Substitutions at a nanobody interface with acyl carrier protein

The target is an acyl carrier protein from Gammaproteobacteria: MNTRKNEIERRICELLASYLESSNHPELEAHGEITGDTNLASDFTLDSFQIMEFMMEIEESFDILIDVNSLSNSHTVSDLAEIVISSLDDTAG

The starting binder is a 117-residue nanobody: QVQLVESGGGLVQAGGSLRLSCAASGIDFEDFLVAWYRQDPGKQRALVARIFNEKYIRYDDSVKGRFTISRDNAKNTVHLQMNSLKPEDTAVYYCNALDIGLLKQYWGQGTQVTVSS

Predicted complex (target, then binder):
């Protein structure tokens, strides 16, 4: 079974781990597995700038343009995957 | 009081150049996602270029290679260098600033760019 959202979540999890490693984030080593339920703000204490910067990494990785005005409630990897899916569907039409 | 003021618009012949500027007061652009939008008559505003910082810059495909967005945090300004202008670039151009922490937008009043053939 191939769920598009699960694949996108997996890629976002990999990007998040890489982003946190490059910033030497102390909580990455103590945190367990990064999953779709991972919350960027509460699990890793990322501020708004870091979250926006990570969103820019997602844009580059998926080669999409994200509607950043709709990010106010997007705090988990699963939420970000939905945003990516929405952006891909807009360009696929 | 937040205020965005665009300047640099005008009438130019096809193939020419213009440099738009957006000066901000009441906010520090360093804390904002800043963009230029355009609006054609009867249409919604469309993204032309957006800058988070020097590493993360995005352009609409139609202007890529011709337009350059830049930010000067010390002067609290953002610019759009518009080269190789075409008649289809004719529009009102708006400066937009999104507060990254609050996700609140501010808009300028717009500046007209007219490219004659």
């Amino acid at each position: 079974m191939n769920t598009r959202k699960n694949e996108i979540e997996r890629r976002i999890c990999e990007l998040l781990a890489s982003y946190l490693e490059s910033s030497n984030h102390p909580e990455l080593e103590a945190h367990g597995e990064i999953t779709g339920d991972t919350n960027l703000a509460s699990d890793f204490t990322l501020d708004s700038f870091q979250i926006m910067e990570f969103m820019m990494e997602i844009e580059e990785s998926f080669d999409i343009l994200i509607d950043v005005n709709s990010l106010s409630n997007s705090h988990t990897v699963s939420d970000l995957a939905e945003i990516v899916i929405s952006s891909l569907d807009d360009t696929a039409g | 009081q937040v205020q965005l003021v665009e300047s640099g618009g005008g009438l130019v012949q096809a193939g020419g150049s213009l440099r738009l500027s957006c000066a901000a007061s009441g906010i520090d652009f360093e804390d904002f996602l800043v963009a230029w939008y355009r609006q054609d008559p009867g249409k919604q505003r469309a993204l032309v270029a957006r800058i988070f910082n020097e590493k993360y810059i995005r352009y609409d495909d139609s202007v890529k290679g011709r337009f350059t967005i830049s930010r000067d945090n010390a002067k609290n300004t953002v610019h759009l260098q518009m080269n190789s202008l075409k008649p289809e670039d004719t529009a009102v151009y708006y400066c937009n600033a999104l507060d990254i922490g609050l996700l609140k937008q501010y808009w300028g009043q717009g500046t007209q760019v007219t490219v004659s053939s």

Every structure and outcome here comes from computational prediction, not measurement. Numbering runs sequentially along each chain, with no antibody scheme.

At the start, binder Phe52 and Tyr56 in CDR2 lie against a helical stretch of the target, where hydrophobic Phe49, Met52 and Met56 sit among glutamates. Binder Arg50 and Lys55 pair with target Glu59 and Glu57, respectively. CDR3 reaches target Ser48, Val68 and Leu71, among others, while framework Leu47 rests on the target's loop residue Leu65. Each mutant is compared with the parent, meaning the best design so far.

1. K55L and L98Y replace the lysine paired with target Glu57 and a CDR3 leucine resting on target Val68. The mutant scores below the parent. Leu55 finds no steady partner and Tyr98 only grazes target Asn69, so the loss of both original contacts is the likely cost.

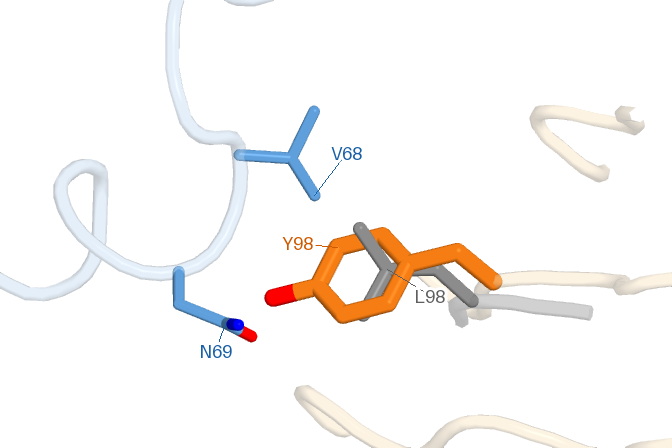
L98Y beside target Val68 and Asn69, with the old side chain gray, the new one orange and target residues blue. The close-ups each come from a single predicted structure, whose polar contacts are dashed; the text follows the consensus of the predictions, so the two can differ.

2. R58K changes a CDR2 arginine that hydrogen-bonds to the target's Ile64 backbone and touches its Leu65; I100K changes a CDR3 isoleucine on target Ser48, Phe49 and Met52. The result is about level, and the parent stays. Lys58 keeps the backbone bond and adds one to target Glu59, while Lys100 still covers target Phe49 and Met52. Lysine's long chain apparently stands in for much of what is removed.

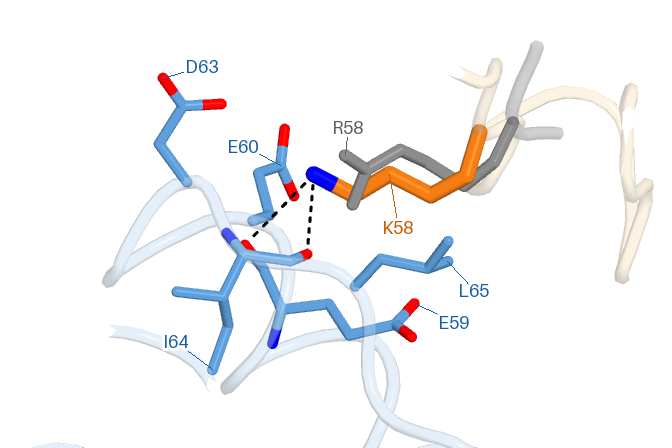
R58K with target Glu59, Glu60, Asp63, Ile64 and Leu65.

3. D31N alters a CDR1 aspartate with no steady contact, and Q105H a CDR3 glutamine that brushes target Asn69. The modelled interface improves, and both carry forward. His105 hydrogen-bonds to that asparagine, and Asn31 just reaches target Phe49. The bond may help, as may shedding a negative charge near an acidic target.

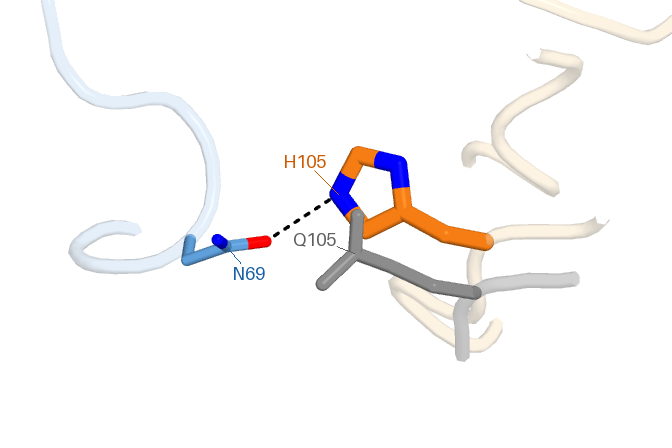
Q105H with target Asn69.

4. Y56D replaces the tyrosine spanning target Glu53, Met56, Glu57 and Glu60, and I100V shortens the isoleucine on target Ser48, Phe49 and Met52. The calculation strongly disfavors the pair. Val100 keeps its partners, but Asp56 packs only against target Met56, loses the hydrogen bond to Glu57 and sits near Glu60. Lost ring packing and charge repulsion are the likely causes.

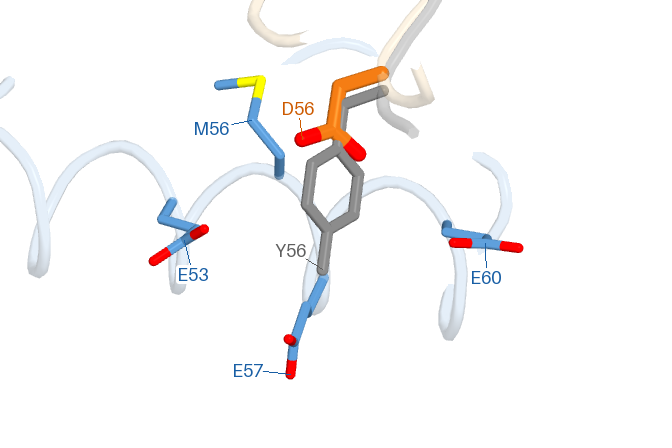
Y56D with target Glu53, Met56, Glu57 and Glu60.

5. F32P changes a CDR1 residue with no steady contact, R58Q the arginine now bonded to target Asp63 and Ile64, and L103F a CDR3 leucine on target Leu71 and Ser72. The modelled interface deteriorates. Phe103 keeps the same neighbors, whereas Gln58 merely leans on target Leu65. The missing salt bridge and backbone bond may be responsible, though proline could also disturb CDR1.

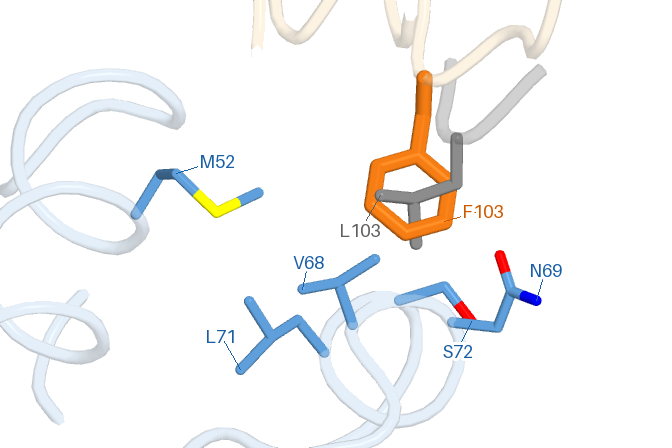
L103F with target Met52, Val68, Asn69, Leu71 and Ser72.

6. N53T replaces a CDR2 asparagine grazing target Glu53, I100P the isoleucine on target Ser48, Phe49 and Met52, and H105Q the histidine bonded to target Asn69. This mutant scores above the parent and takes its place. Thr53 packs against target Phe49, Pro100 holds target Ser48 and Met52, and the restored Gln105 keeps the hydrogen bond, so that bond does not need histidine. New threonine packing or a stiffer CDR3 could explain the gain.

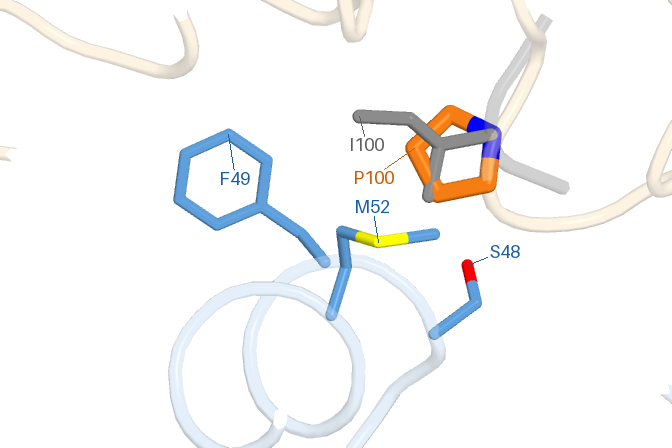
I100P with target Ser48, Phe49 and Met52.

7. N31T changes the asparagine skimming target Phe49, and G101I a CDR3 glycine whose backbone hydrogen-bonds to target Ser48. The pair is disfavored by the calculation. Thr31 remains peripheral, while Ile101 trades the bond for packing and Pro100 loses touch with the same serine. A bulky side chain may shift this turn.

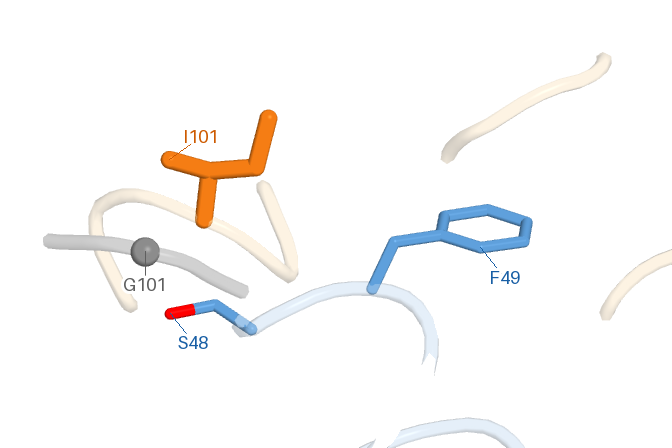
G101I with target Ser48 and Phe49.

8. K55R and L98V alter the lysine bridging to target Glu57 and the leucine on target Val68. Together they score below the parent. Arg55 pairs with target Glu60 instead, and Val98 keeps the leucine's partner. With packing also gained elsewhere, the contacts do not explain the decline.

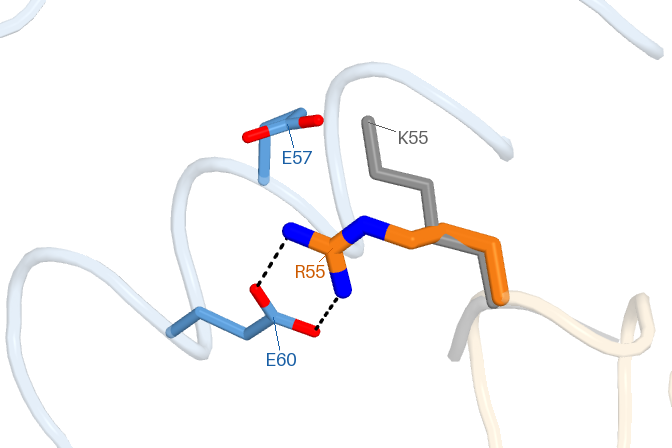
K55R with target Glu57 and Glu60.

9. F52G removes the ring on target Phe49, Met52, Glu53 and Met56; R58H replaces the arginine bonded to target Glu59 and Ile64; P100I replaces the proline on target Ser48 and Met52. The modelled interface deteriorates sharply. Ile100 reaches target Ile51, Met52, Met55 and Leu71, but Gly52 makes almost no contact, His58 meets only target Leu65, and binder Lys55 and Tyr56 release target Glu57. CDR2 seems to lose its footing.

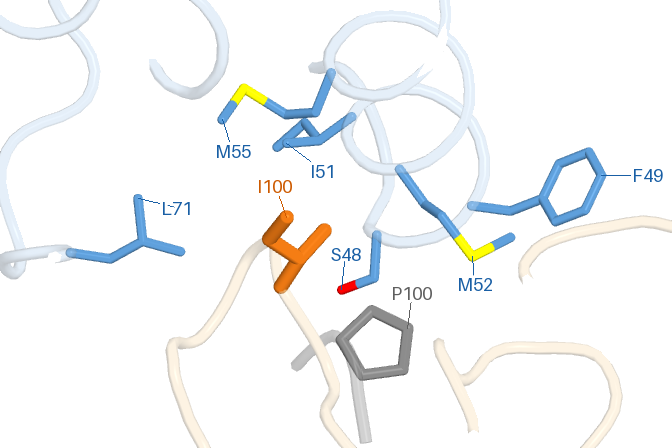
P100I with target Ser48, Phe49, Ile51, Met52, Met55 and Leu71.

10. R58M and G101L replace the arginine linked to target Glu59 and Ile64 and the glycine bonded to target Ser48. The calculation disfavors this mutant. Binder Met58 rests on target Leu65 and Leu101 on target Ser48, suggesting that nonpolar contact does not repay the lost polar bonds.

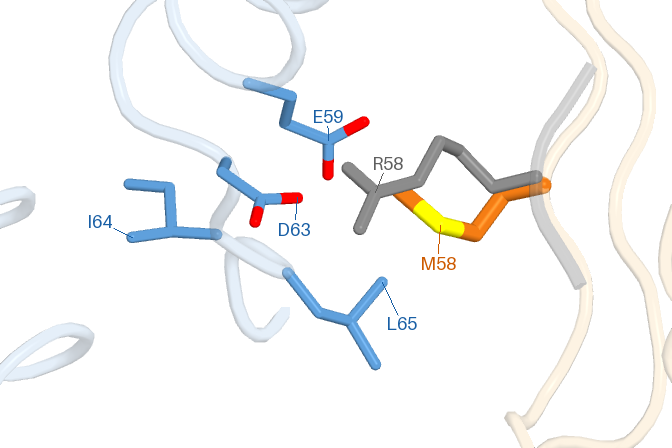
R58M with target Glu59, Asp63, Ile64 and Leu65.

11. T53Y enlarges the threonine on target Phe49, while Y56H changes the tyrosine lying across target Met56 and three glutamates. The mutant scores below the parent. Tyr53 packs against target Glu53, and His56 hydrogen-bonds to target Glu53 and Glu60 but leaves Glu57. Target Phe49 also loses binder positions 52 and 53, so reduced coverage may outweigh the new bonds.

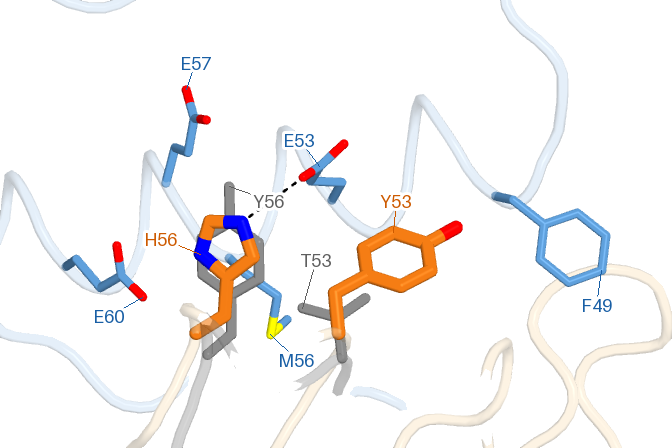
Y56H and T53Y with target Phe49, Glu53, Met56, Glu57 and Glu60.

12. K55N, R58A and Q105S shorten the residues bonded, respectively, to target Glu57, to Glu59 and Ile64, and to Asn69. The result falls far below the parent. Ser105 keeps its hydrogen bond, but Asn55 and Ala58 scarcely reach the target. Removing two positive charges and their salt bridges from this acidic surface probably does much of the damage.

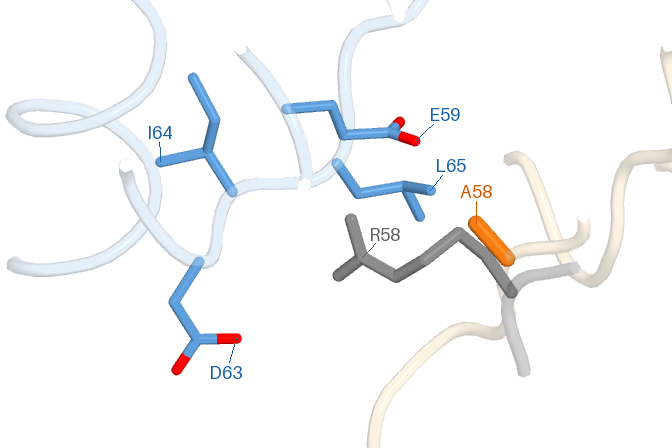
R58A with target Glu59, Asp63, Ile64 and Leu65.

13. F52L changes the ring on target Phe49, Met52, Glu53 and Met56, and K55R the lysine paired with target Glu57. The calculation favors this mutant, which becomes the parent. Leu52 keeps all four partners, while Arg55 has no steady contact. Binder Leu33 gains target Met52, and binder Arg50 gains target Met56 and a bond to the Ile66 backbone. The smaller leucine may let its neighbors settle closer, though neither substitution is tested alone.

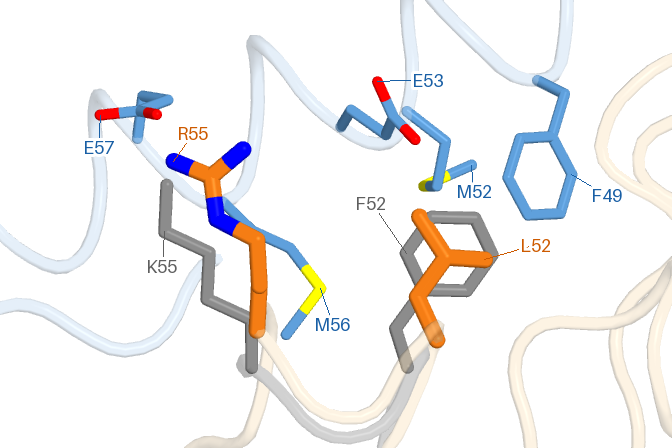
F52L and K55R with target Phe49, Met52, Glu53, Met56 and Glu57.

14. R58N replaces an arginine now bridging to target Glu60 and Asp63 and bonding to the Glu59 and Ile64 backbones; P100E replaces the proline on target Ser48, Phe49 and Met52. The mutant scores far below the parent. It cannot be placed reliably on the target, so its contacts are unknown. Dismantling the arginine's network and bringing an acid to a hydrophobic patch are both plausible causes.

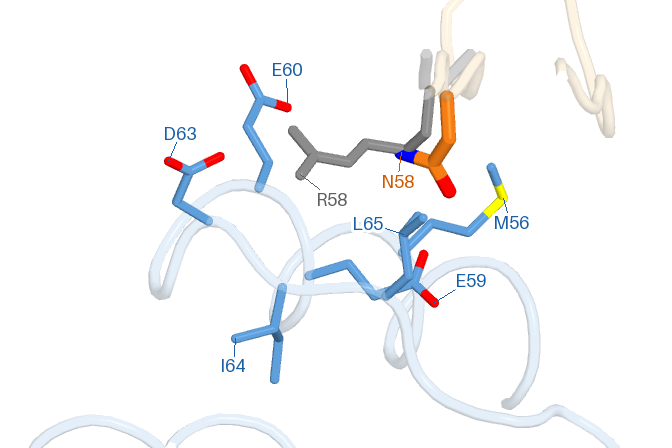
R58N with target Met56, Glu59, Glu60, Asp63, Ile64 and Leu65.

15. L52V trims the leucine on the target's Phe49 to Met56 stretch, and Y59H changes a CDR2 tyrosine brushing target Leu65. The modelled interface deteriorates greatly. Val52 misses target Met52, His59 has no steady partner, and binder Arg50 and Tyr56 both lose target Met56. Valine may be too short to seat this cluster.

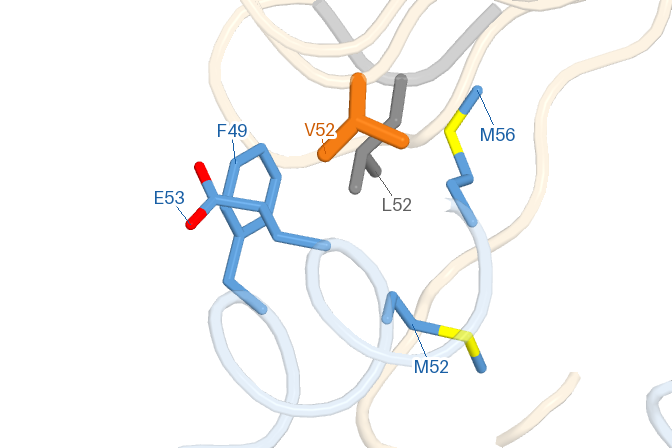
L52V with target Phe49, Met52, Glu53 and Met56.

16. L33F, G101Y and L103I change the CDR1 leucine on target Met52, the glycine bonded to target Ser48, and the leucine on target Leu71 and Ser72. The combination is heavily disfavored, and the calculation finds no trustworthy binding arrangement. Two added rings may crowd the interface, but there are no contacts to confirm that.

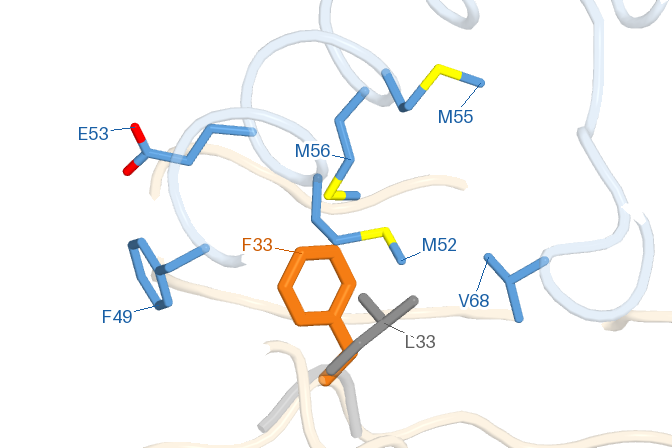
L33F with target Phe49, Met52, Glu53, Met55, Met56 and Val68.

17. N31L changes the asparagine at the edge of target Phe49, and Y56N the tyrosine on target Glu53, Met56 and Glu57. This pair scores below the parent. Leu31 still makes only glancing contact, while Asn56 retains just target Met56. Even a neutral replacement appears to lack the tyrosine's reach and hydrogen bond.

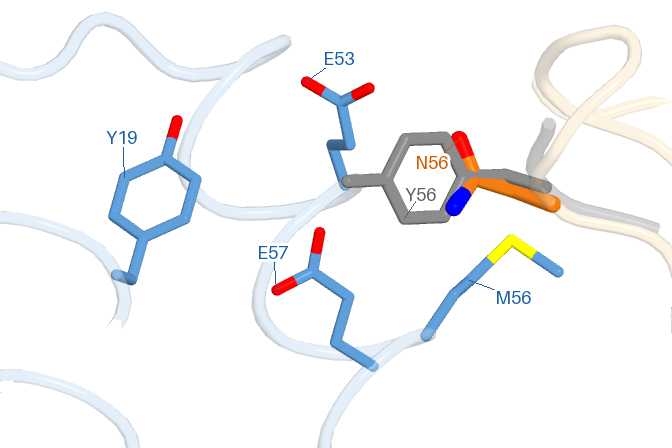
Y56N with target Tyr19, Glu53, Met56 and Glu57.

18. N31P replaces that same peripheral asparagine, and L52M the leucine on target Phe49, Met52, Glu53 and Met56. The modelled interface deteriorates badly. Both new residues keep the old partners, yet binder Leu33, Thr53 and Arg58 lose target Met52, Phe49 and Met56, respectively. Proline may distort CDR1, or the longer methionine may displace its neighbors.

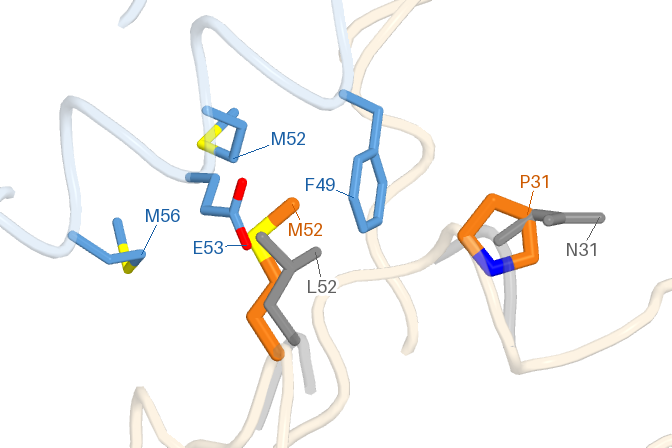
L52M and N31P with target Phe49, Met52, Glu53 and Met56.

The best design is mutant 13, which differs from the start by D31N, F52L, N53T, K55R and I100P. It scores far above the starting design, and its interface is predicted with confidence.

Its sequence is: QVQLVESGGGLVQAGGSLRLSCAASGIDFENFLVAWYRQDPGKQRALVARILTERYIRYDDSVKGRFTISRDNAKNTVHLQMNSLKPEDTAVYYCNALDPGLLKQYWGQGTQVTVSS

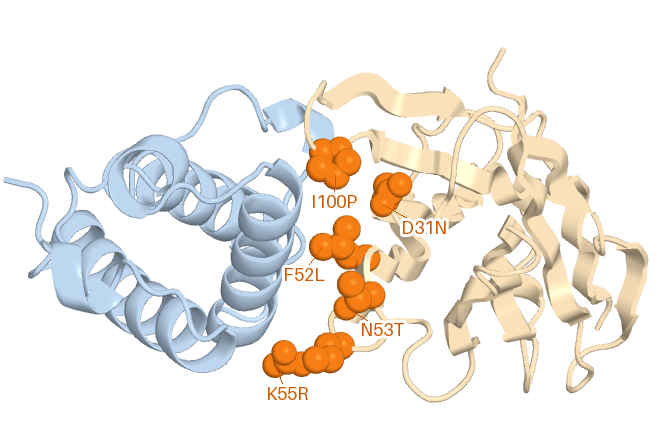
The final complex, with the target pale blue, the binder pale orange and side chains that differ from the start as orange spheres.

Against this target, the predictions favor close packing over its Phe49, Met52 and Met56, with polar anchors around them. On the binder, that means leucine at 33 and 52, threonine at 53, proline at 100, and a tyrosine at 56 that also hydrogen-bonds to target Glu57. Long, positive side chains at binder 50 and 58 suit the target's Glu59, Glu60, Asp63 and loop backbone; of the replacements at 58, only lysine keeps the backbone bond. In CDR3, Gly101 and Gln105 hydrogen-bond to target Ser48 and Asn69, while Leu98 and Leu103 cover target Val68 and Leu71.

The predictions disfavor mutants with acids at binder 56 or 100, neutral residues at 58, smaller residues at 56, bulk at 101, or glycine, valine or methionine at 52. Since the substitutions always come in combination, the recurring patterns at 56, 58 and 101 are the firmest guides.